Nanobody substitutions against a Mementomorivirus DNA binding protein

A helical tyrosine marked the site on the target, a DNA binding protein from an unclassified Mementomorivirus (possibly one domain of it). Around it lay leucines, a methionine and a phenylalanine, bordered by aspartates. All structures and effects of substitutions were inferred by computation, and none was measured.

Target: MYSPPTTSAPGTPLITRLARRYIGALAIMRTNPARASNRFDHIHREADKAGIDTDALLAEIKRLQEEKA

Starting nanobody: QVQLVESGGGLVQAGGSLRLSCAASRRTSKIVSMAWFRQAPGKEREFVAKIYWIGGPTTYGDSVKGRFTISRDKGKNTVYLQMDSLKPEDTAVYYCAAKLQRSSVSGNSDDAYWGQGTQVTVSS

The predicted pose of the binder on its target:
């Protein structure tokens, strides 16, 4: 039995965190569209910086939404 | 990079409607968002509407809320602006803008691409 990673095991991967923030921004779109727009812009800048393309981000969003089913 | 071609502008009477289209010819980069801006002579460029490709959320400028509707056809890389209840104050050149996915890091620079614009004139 090999040792598992230490307590420094990484938290939620960046692509997952961005996908969750995107879903959250969609949820506030009706009540605070300006804030939602700012969040979408920031998420896309972070994705570009990290080399996460739009297809990968969309796939992760869909994965998270399907987990609720 | 990308070429944006606007169409649908023209002359219309107040209270009338127009539908603008903007087609993006680029096929190698993913669209992040597309937007409409407008500029009347002697005035600053004004935000009109934006739509994000993922999920399709939209935002609107205060002066057009409830009258204008932005939409997209993902398969055609095209954005539309349905303009209803037009007023003389809506007279302007309307510009299409697009943000595309990029892999490079850029400081404070904006990566938006712009079309050449289409004239909308609303007469009283």
């Amino acid at each position: 039995m090999y040792s598992p990673p230490t307590t420094s095991a990484p938290g939620t991967p960046l692509i997952t965190r961005l996908a969750r923030r995107y879903i959250g921004a969609l949820a506030i779109m009706r009540t605070n569209p300006a804030r939602a727009s700012n969040r979408f812009d920031h998420i896309h800048r972070e994705a570009d910086k990290a080399g996460i393309d739009t297809d990968a981000l969309l796939a992760e969003i869909k994965r998270l939404q399907e987990e609720k089913a | 990079q990308v070429q944006l071609v606007e169409s649908g502008g023209g002359l219309v009477q107040a209270g009338g409607s127009l539908r603008l289209s903007c087609a993006a010819s680029r096929r190698t980069s993913k669209i992040v968002s597309m937007a409409w801006f407008r500029q009347a002579p002697g005035k600053e460029r004004e935000f009109v509407a934006k739509i994000y490709w993922i999920g399709g959320p939209t935002t609107y400028g205060d002066s057009v809320k409830g009258r204008f509707t932005i939409s997209r056809d993902k398969g055609k890389n095209t954005v539309y602006l349905q303009m209803d209840s037009l007023k003389p104050e809506d007279t302007a050149v309307y510009y299409c803008a697009a943000k595309l996915q990029r892999s490079s890091v850029s400081g404070n620079s904006d990566d938006a691409y712009w079309g050449q614009g289409t004239q909308v004139t609303v007469s009283s």

Numbering ran sequentially along each chain, without an antibody scheme. At the start, the binder's CDR2 loop laid Y52, I54, P57 and T59 along the target's helices, with K30 in CDR1 and Q101 in CDR3 at the polar edge. Each variant was built on the incumbent, the best design so far.

Note on K30→D with S106→G: predicted affinity improved. In CDR1, K30's salt bridge to target D55 gave way to a backbone hydrogen bond to target T54, which binder S29 also gained. Binder Q101 picked up target H44, while binder Y52 lost a hydrogen bond to target S37. Position 106 in CDR3 had no steady contact either way. The credit could not be divided, and the pair became the incumbent.

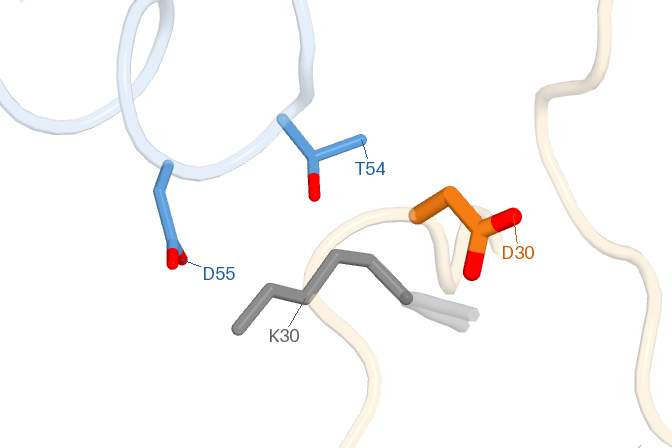
K30→D near target T54 and D55, with the old side chain gray, the new one orange and target residues blue. These views use one predicted model apiece and draw its polar contacts as dashes; only those that persist from model to model count as bonds in the text.

With I54→M and P57→S, binding was expected to fall far below the incumbent's. I54 had rested on target Y22, L57, L58 and I61, and P57 on target L26, M29 and F40. No reliable pose emerged. A flexible chain and a small polar one may have suited this hydrophobic surface poorly.

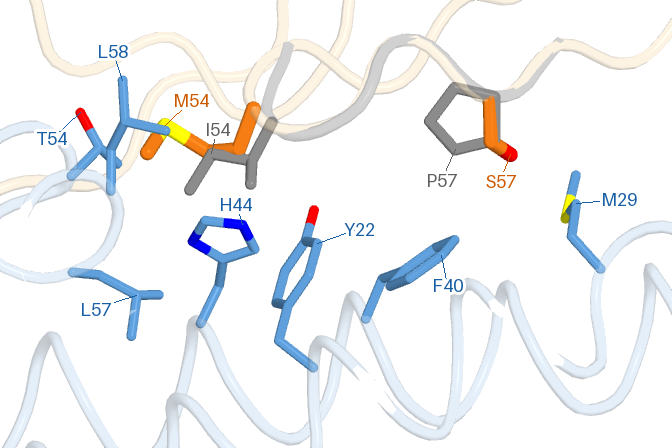
I54→M and P57→S, overlaid on the earlier pose, with target Y22, M29, F40 and L57.

When Y52→N and P57→V were introduced, predicted binding declined sharply. Y52 had lain against target S37, F40 and D41, hydrogen bonding to D41. The variant could not be placed with confidence, perhaps because both the aromatic surface and proline's backbone constraint were gone.

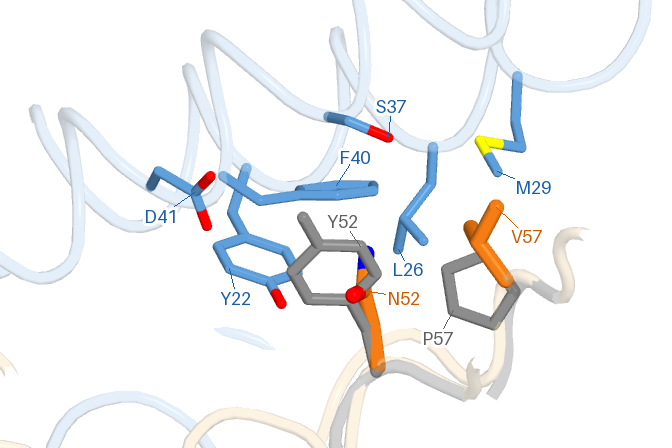
Y52→N and P57→V, overlaid on the earlier pose, with target M29, S37, F40 and D41.

Introducing S29→G and S109→T greatly lowered predicted affinity and left the pose uncertain. S29 had bonded to target T54 through its backbone, and S109 in CDR3 had only grazed target R45. Glycine might have loosened CDR1, but these contacts did not explain so large a loss.

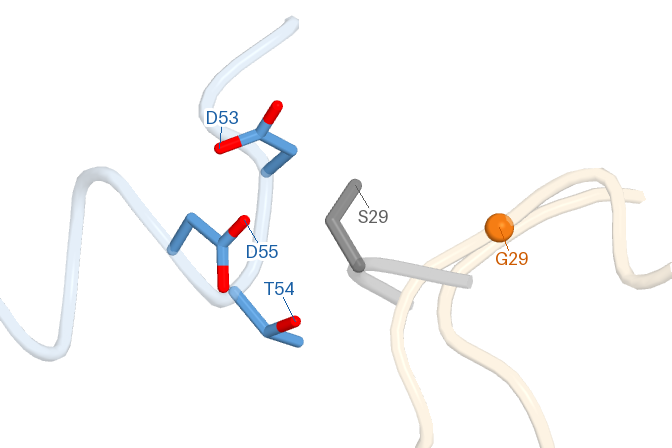
S29→G, overlaid on the earlier pose, near target D53, T54 and D55.

For the complex, S29→Q with S103→Y was computed to reduce affinity. Q29 lost the backbone bond to target T54. In CDR3, Y103 packed against target D48 and bonded to it through the backbone, where serine had scarcely reached, and binder T59 gained target M29. These additions apparently did not compensate.

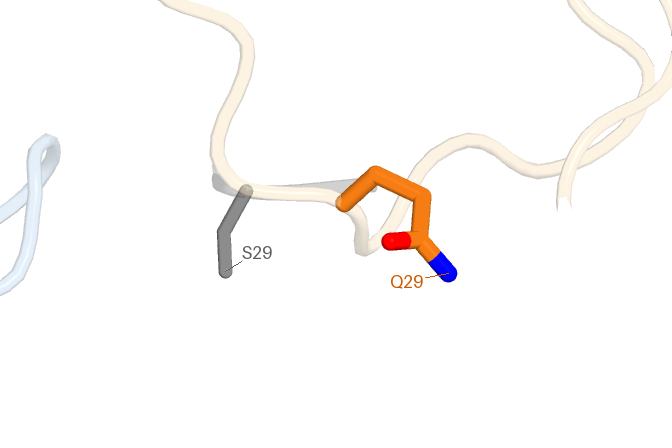
S29→Q, with the old binder overlaid on the new pose and no target residue near enough to draw.

Note on D30→K with G55→L: predicted affinity rose. The restored lysine formed salt bridges with target D53 and D55, a natural charge match. In CDR2, where glycine had merely brushed target L26, L55 covered target Y22, L58 and I61. Binder K50 paired with target D41 in place of binder K99, and binder S29 lost its backbone bond. Charge pairing and added hydrophobic burial were both plausible causes, and both substitutions were carried forward.

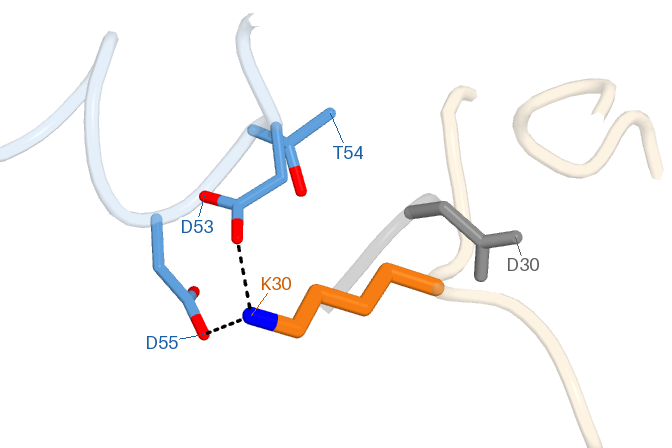
D30→K beside target D53, T54 and D55.

With I54→R and Q101→T, binding was expected to drop steeply. I54 had sat among target Y22, T54, L57 and L58, an awkward place for a charge. Q101 had hydrogen bonded to the backbone of target I52 and T54, probably beyond threonine's reach. No dependable pose remained.

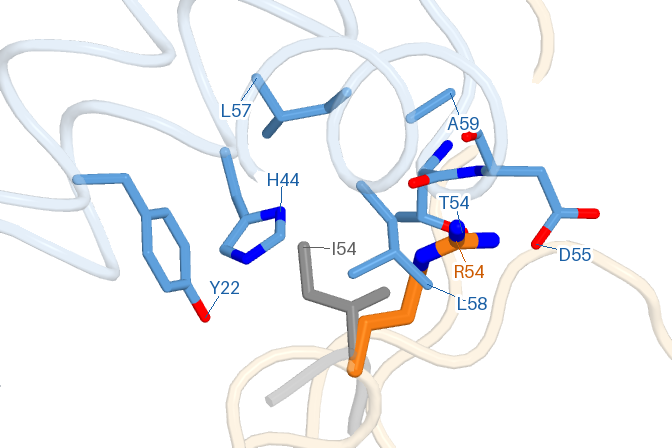
I54→R, overlaid on the earlier pose, among target Y22, H44, T54, L57 and L58.

When I54→L, P57→L and S109→Y went in, modelled binding weakened greatly. The leucine at 54 no longer reached target L57, the one at 57 missed target M29, and Y109 gave up serine's contact with target D48. Binder L55 also lost target I61, and binder D110 its salt bridge to target R45. The thinner packing suggested that shape mattered as well as hydrophobicity.

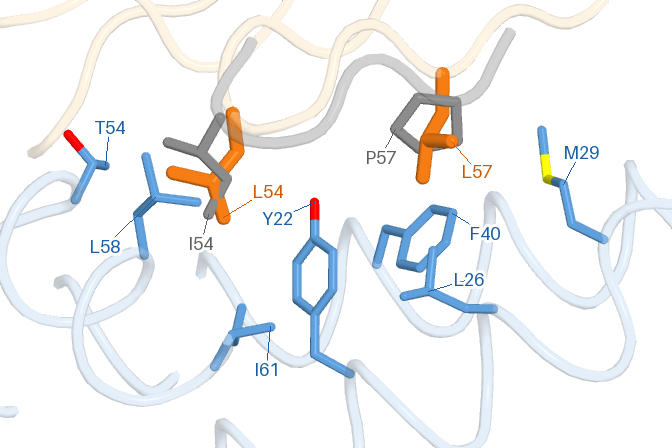
I54→L and P57→L against target Y22, L26, M29, F40 and L58.

Introducing K99→R and D111→Y in CDR3 left predicted affinity about level. Neither original residue had a steady contact. R99 gained a salt bridge to target D41, while Y111 stayed unengaged. Binder N108 met target R45, but binder D110 lost its bridge there, so the changes may have cancelled. The incumbent stayed.

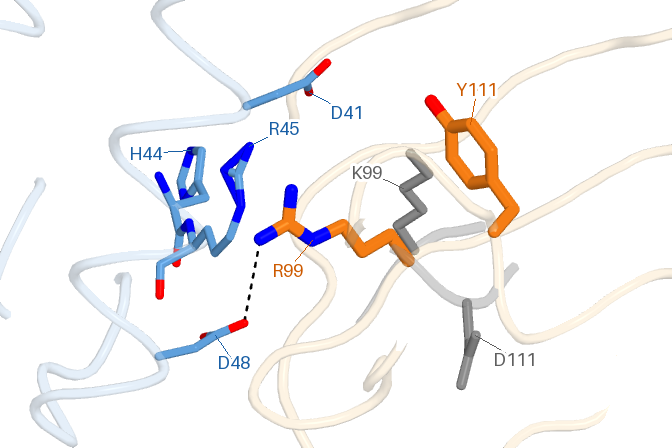
K99→R and D111→Y with target D41, H44, R45 and D48.

The I54→F and P57→Y variant was computed to reduce affinity severely and had no trustworthy pose. The rings may have been too bulky for the places isoleucine and proline had filled beside target Y22 and F40.

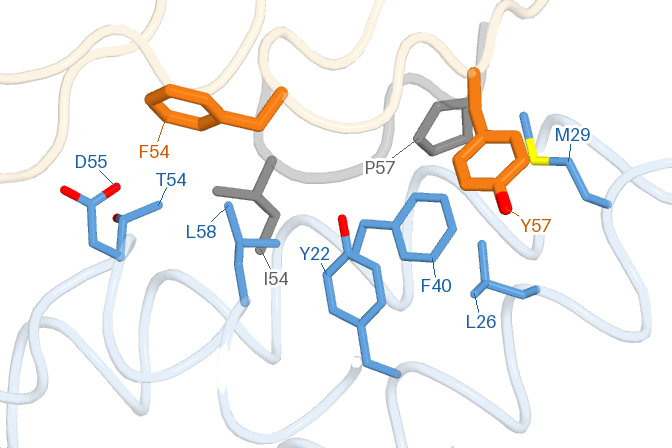
I54→F and P57→Y with target Y22, L26, M29, F40 and L58.

Note on V32→T, Q101→R and D110→Q: predicted affinity fell heavily. In the incumbent, V32 in CDR1 leaned on target H44, Q101 bonded to the target's loop and adjoining backbone, and D110 paired with target R45. Without a credible new pose, blame could not be assigned among them.

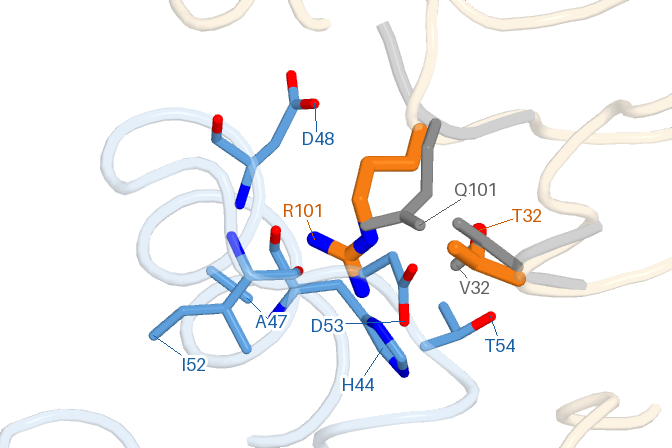
Q101→R and V32→T, overlaid on the earlier pose, with target H44, D48, I52 and T54.

With K30→S and Y52→N, binding was expected to decrease greatly. S30 lost the bridges to target D53 and D55. N52 hydrogen bonded to target Y22 and abandoned tyrosine's contacts with target S37, F40 and D41. Binder I54 shifted from target Y22 and L57 toward H44, and binder K99 displaced K50 at target D41, suggesting that CDR2 had been reseated.

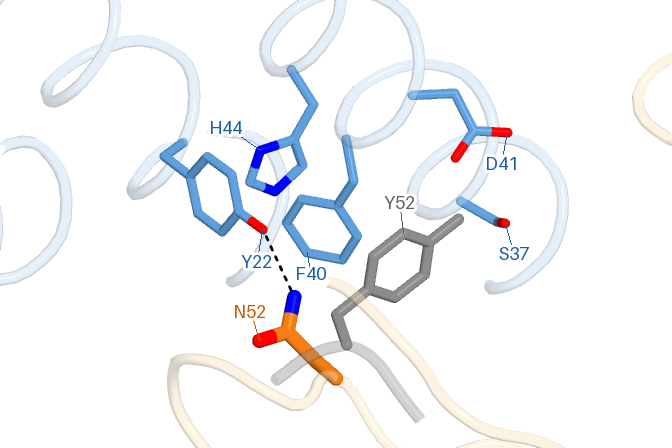
Y52→N with target Y22, S37, F40, D41 and H44.

When K50→Y, Y52→W and P57→I were combined in CDR2, predicted binding declined steeply and the pose became unreliable. The charge that paired with target D41 was gone, and larger side chains may have crowded target F40, where Y52 and P57 had both rested.

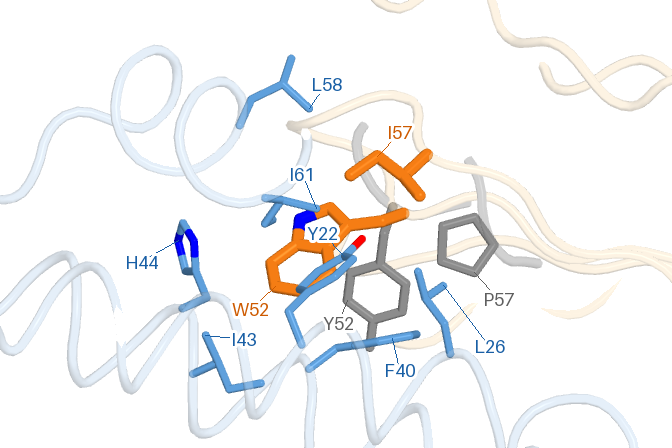
Y52→W and P57→I with target Y22, L26, F40 and H44.

Introducing Y52→R and I54→F lowered predicted affinity by a wide margin, with no convincing pose. Arginine could in principle pair with target D41, but may have replaced tyrosine's ring poorly against target F40. Phenylalanine may again have overfilled the space near target L57 and L58.

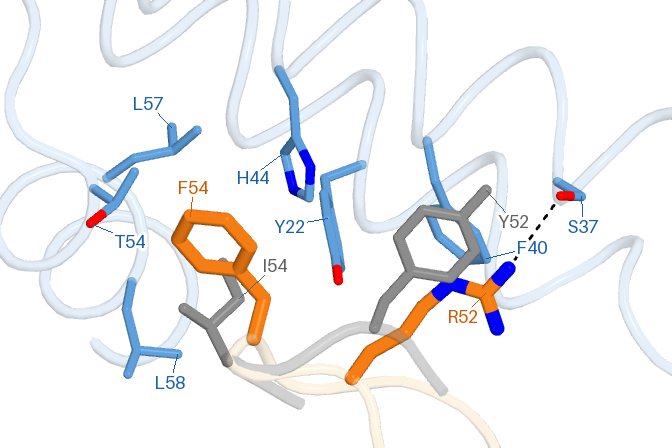
I54→F and Y52→R with target Y22, S37, F40, L57 and L58.

The Y52→H, L55→V and T58→A variant was computed to enhance affinity. H52 kept the packing on target S37 and F40 and a hydrogen bond to S37, but released target D41. V55 stayed on target Y22 and traded target L58 and I61 for L26. Position 58 only skimmed target M29 before and after, and binder I54 exchanged target T54 for H44. Smaller side chains may have let CDR2 settle better, though none was tested alone. All three entered the incumbent.

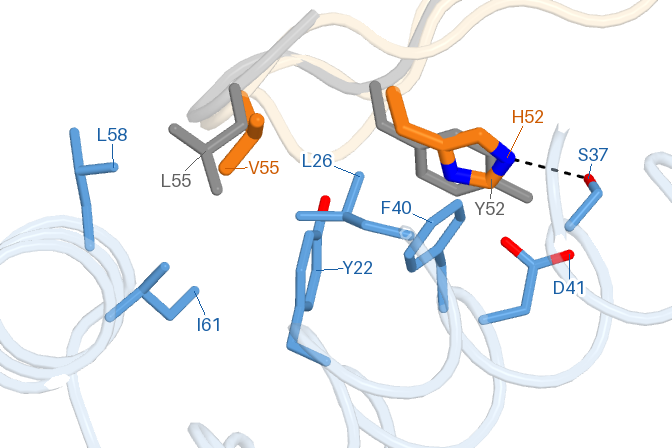
Y52→H and L55→V against target Y22, L26, S37, F40 and L58.

Note on H52→L, I54→M and P57→M: predicted affinity weakened greatly. L52 retained target F40 but lost S37, having no side-chain group to hydrogen bond. M54 lost target H44 and L57, while M57 left target L26 for A36 and S37. Binder T59 came off target P33, and a new backbone bond from binder R102 to target D48 apparently could not offset the losses.

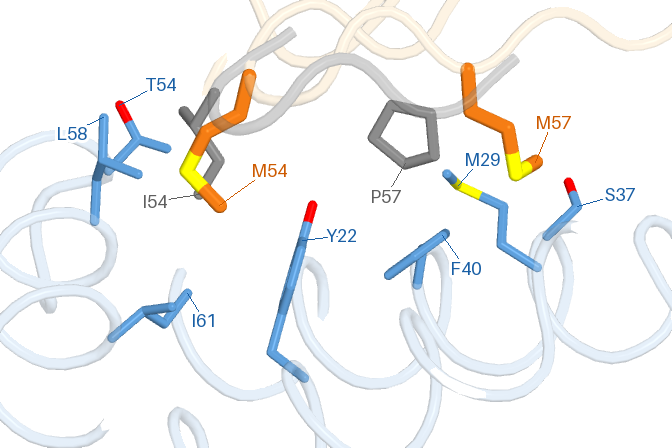
I54→M and P57→M with target Y22, M29, S37, F40 and L58.

With V32→G and K50→M, binding was expected to sink far below the incumbent's, and no pose was secure. Glycine removed the side chain resting on target H44, and methionine the charge facing target D41. Either could have mattered.

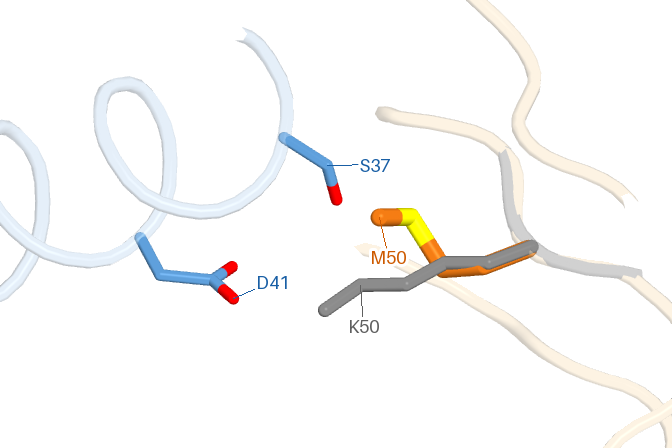
K50→M, overlaid on the earlier pose, near target S37 and D41.

The best design overall was the one reached with Y52→H, L55→V and T58→A. It differed from the start by Y52→H, G55→V, T58→A and S106→G, had a confidently modelled interface, and was predicted to bind far better.

Final nanobody: QVQLVESGGGLVQAGGSLRLSCAASRRTSKIVSMAWFRQAPGKEREFVAKIHWIVGPATYGDSVKGRFTISRDKGKNTVYLQMDSLKPEDTAVYYCAAKLQRSSVGGNSDDAYWGQGTQVTVSS

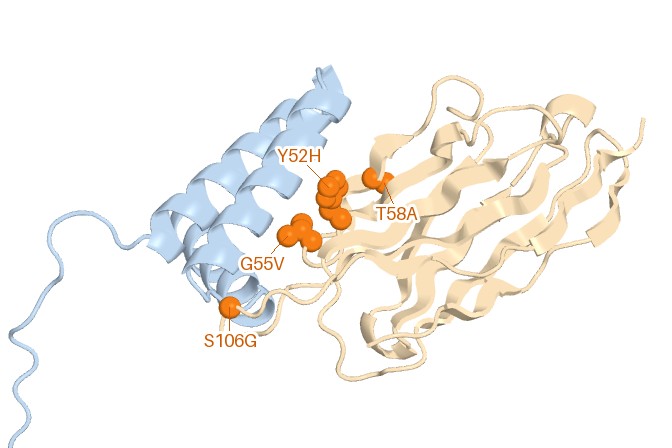
The final complex, target pale blue and binder pale orange, with side chains that differ from the start as orange spheres.

The predictions favored a compact hydrophobic CDR2: isoleucine at 54 against target Y22, H44, L57 and L58, proline at 57 against target L26, M29 and F40, and a modest aliphatic residue at 55. At 52 they favored a ring able to hydrogen bond, histidine or tyrosine, against target S37 and F40. Around this core, the best design placed lysines at 30 and 50 opposite target D53 and D41, valine at 32 on target H44, and glutamine at 101 on the backbone of target I52 and T54.

The predictions disfavored replacing binder I54 or P57, even with other hydrophobic residues, as well as altering Q101 or removing the charge at 50. Because substitutions always came in groups, these preferences were inferences from recurring patterns.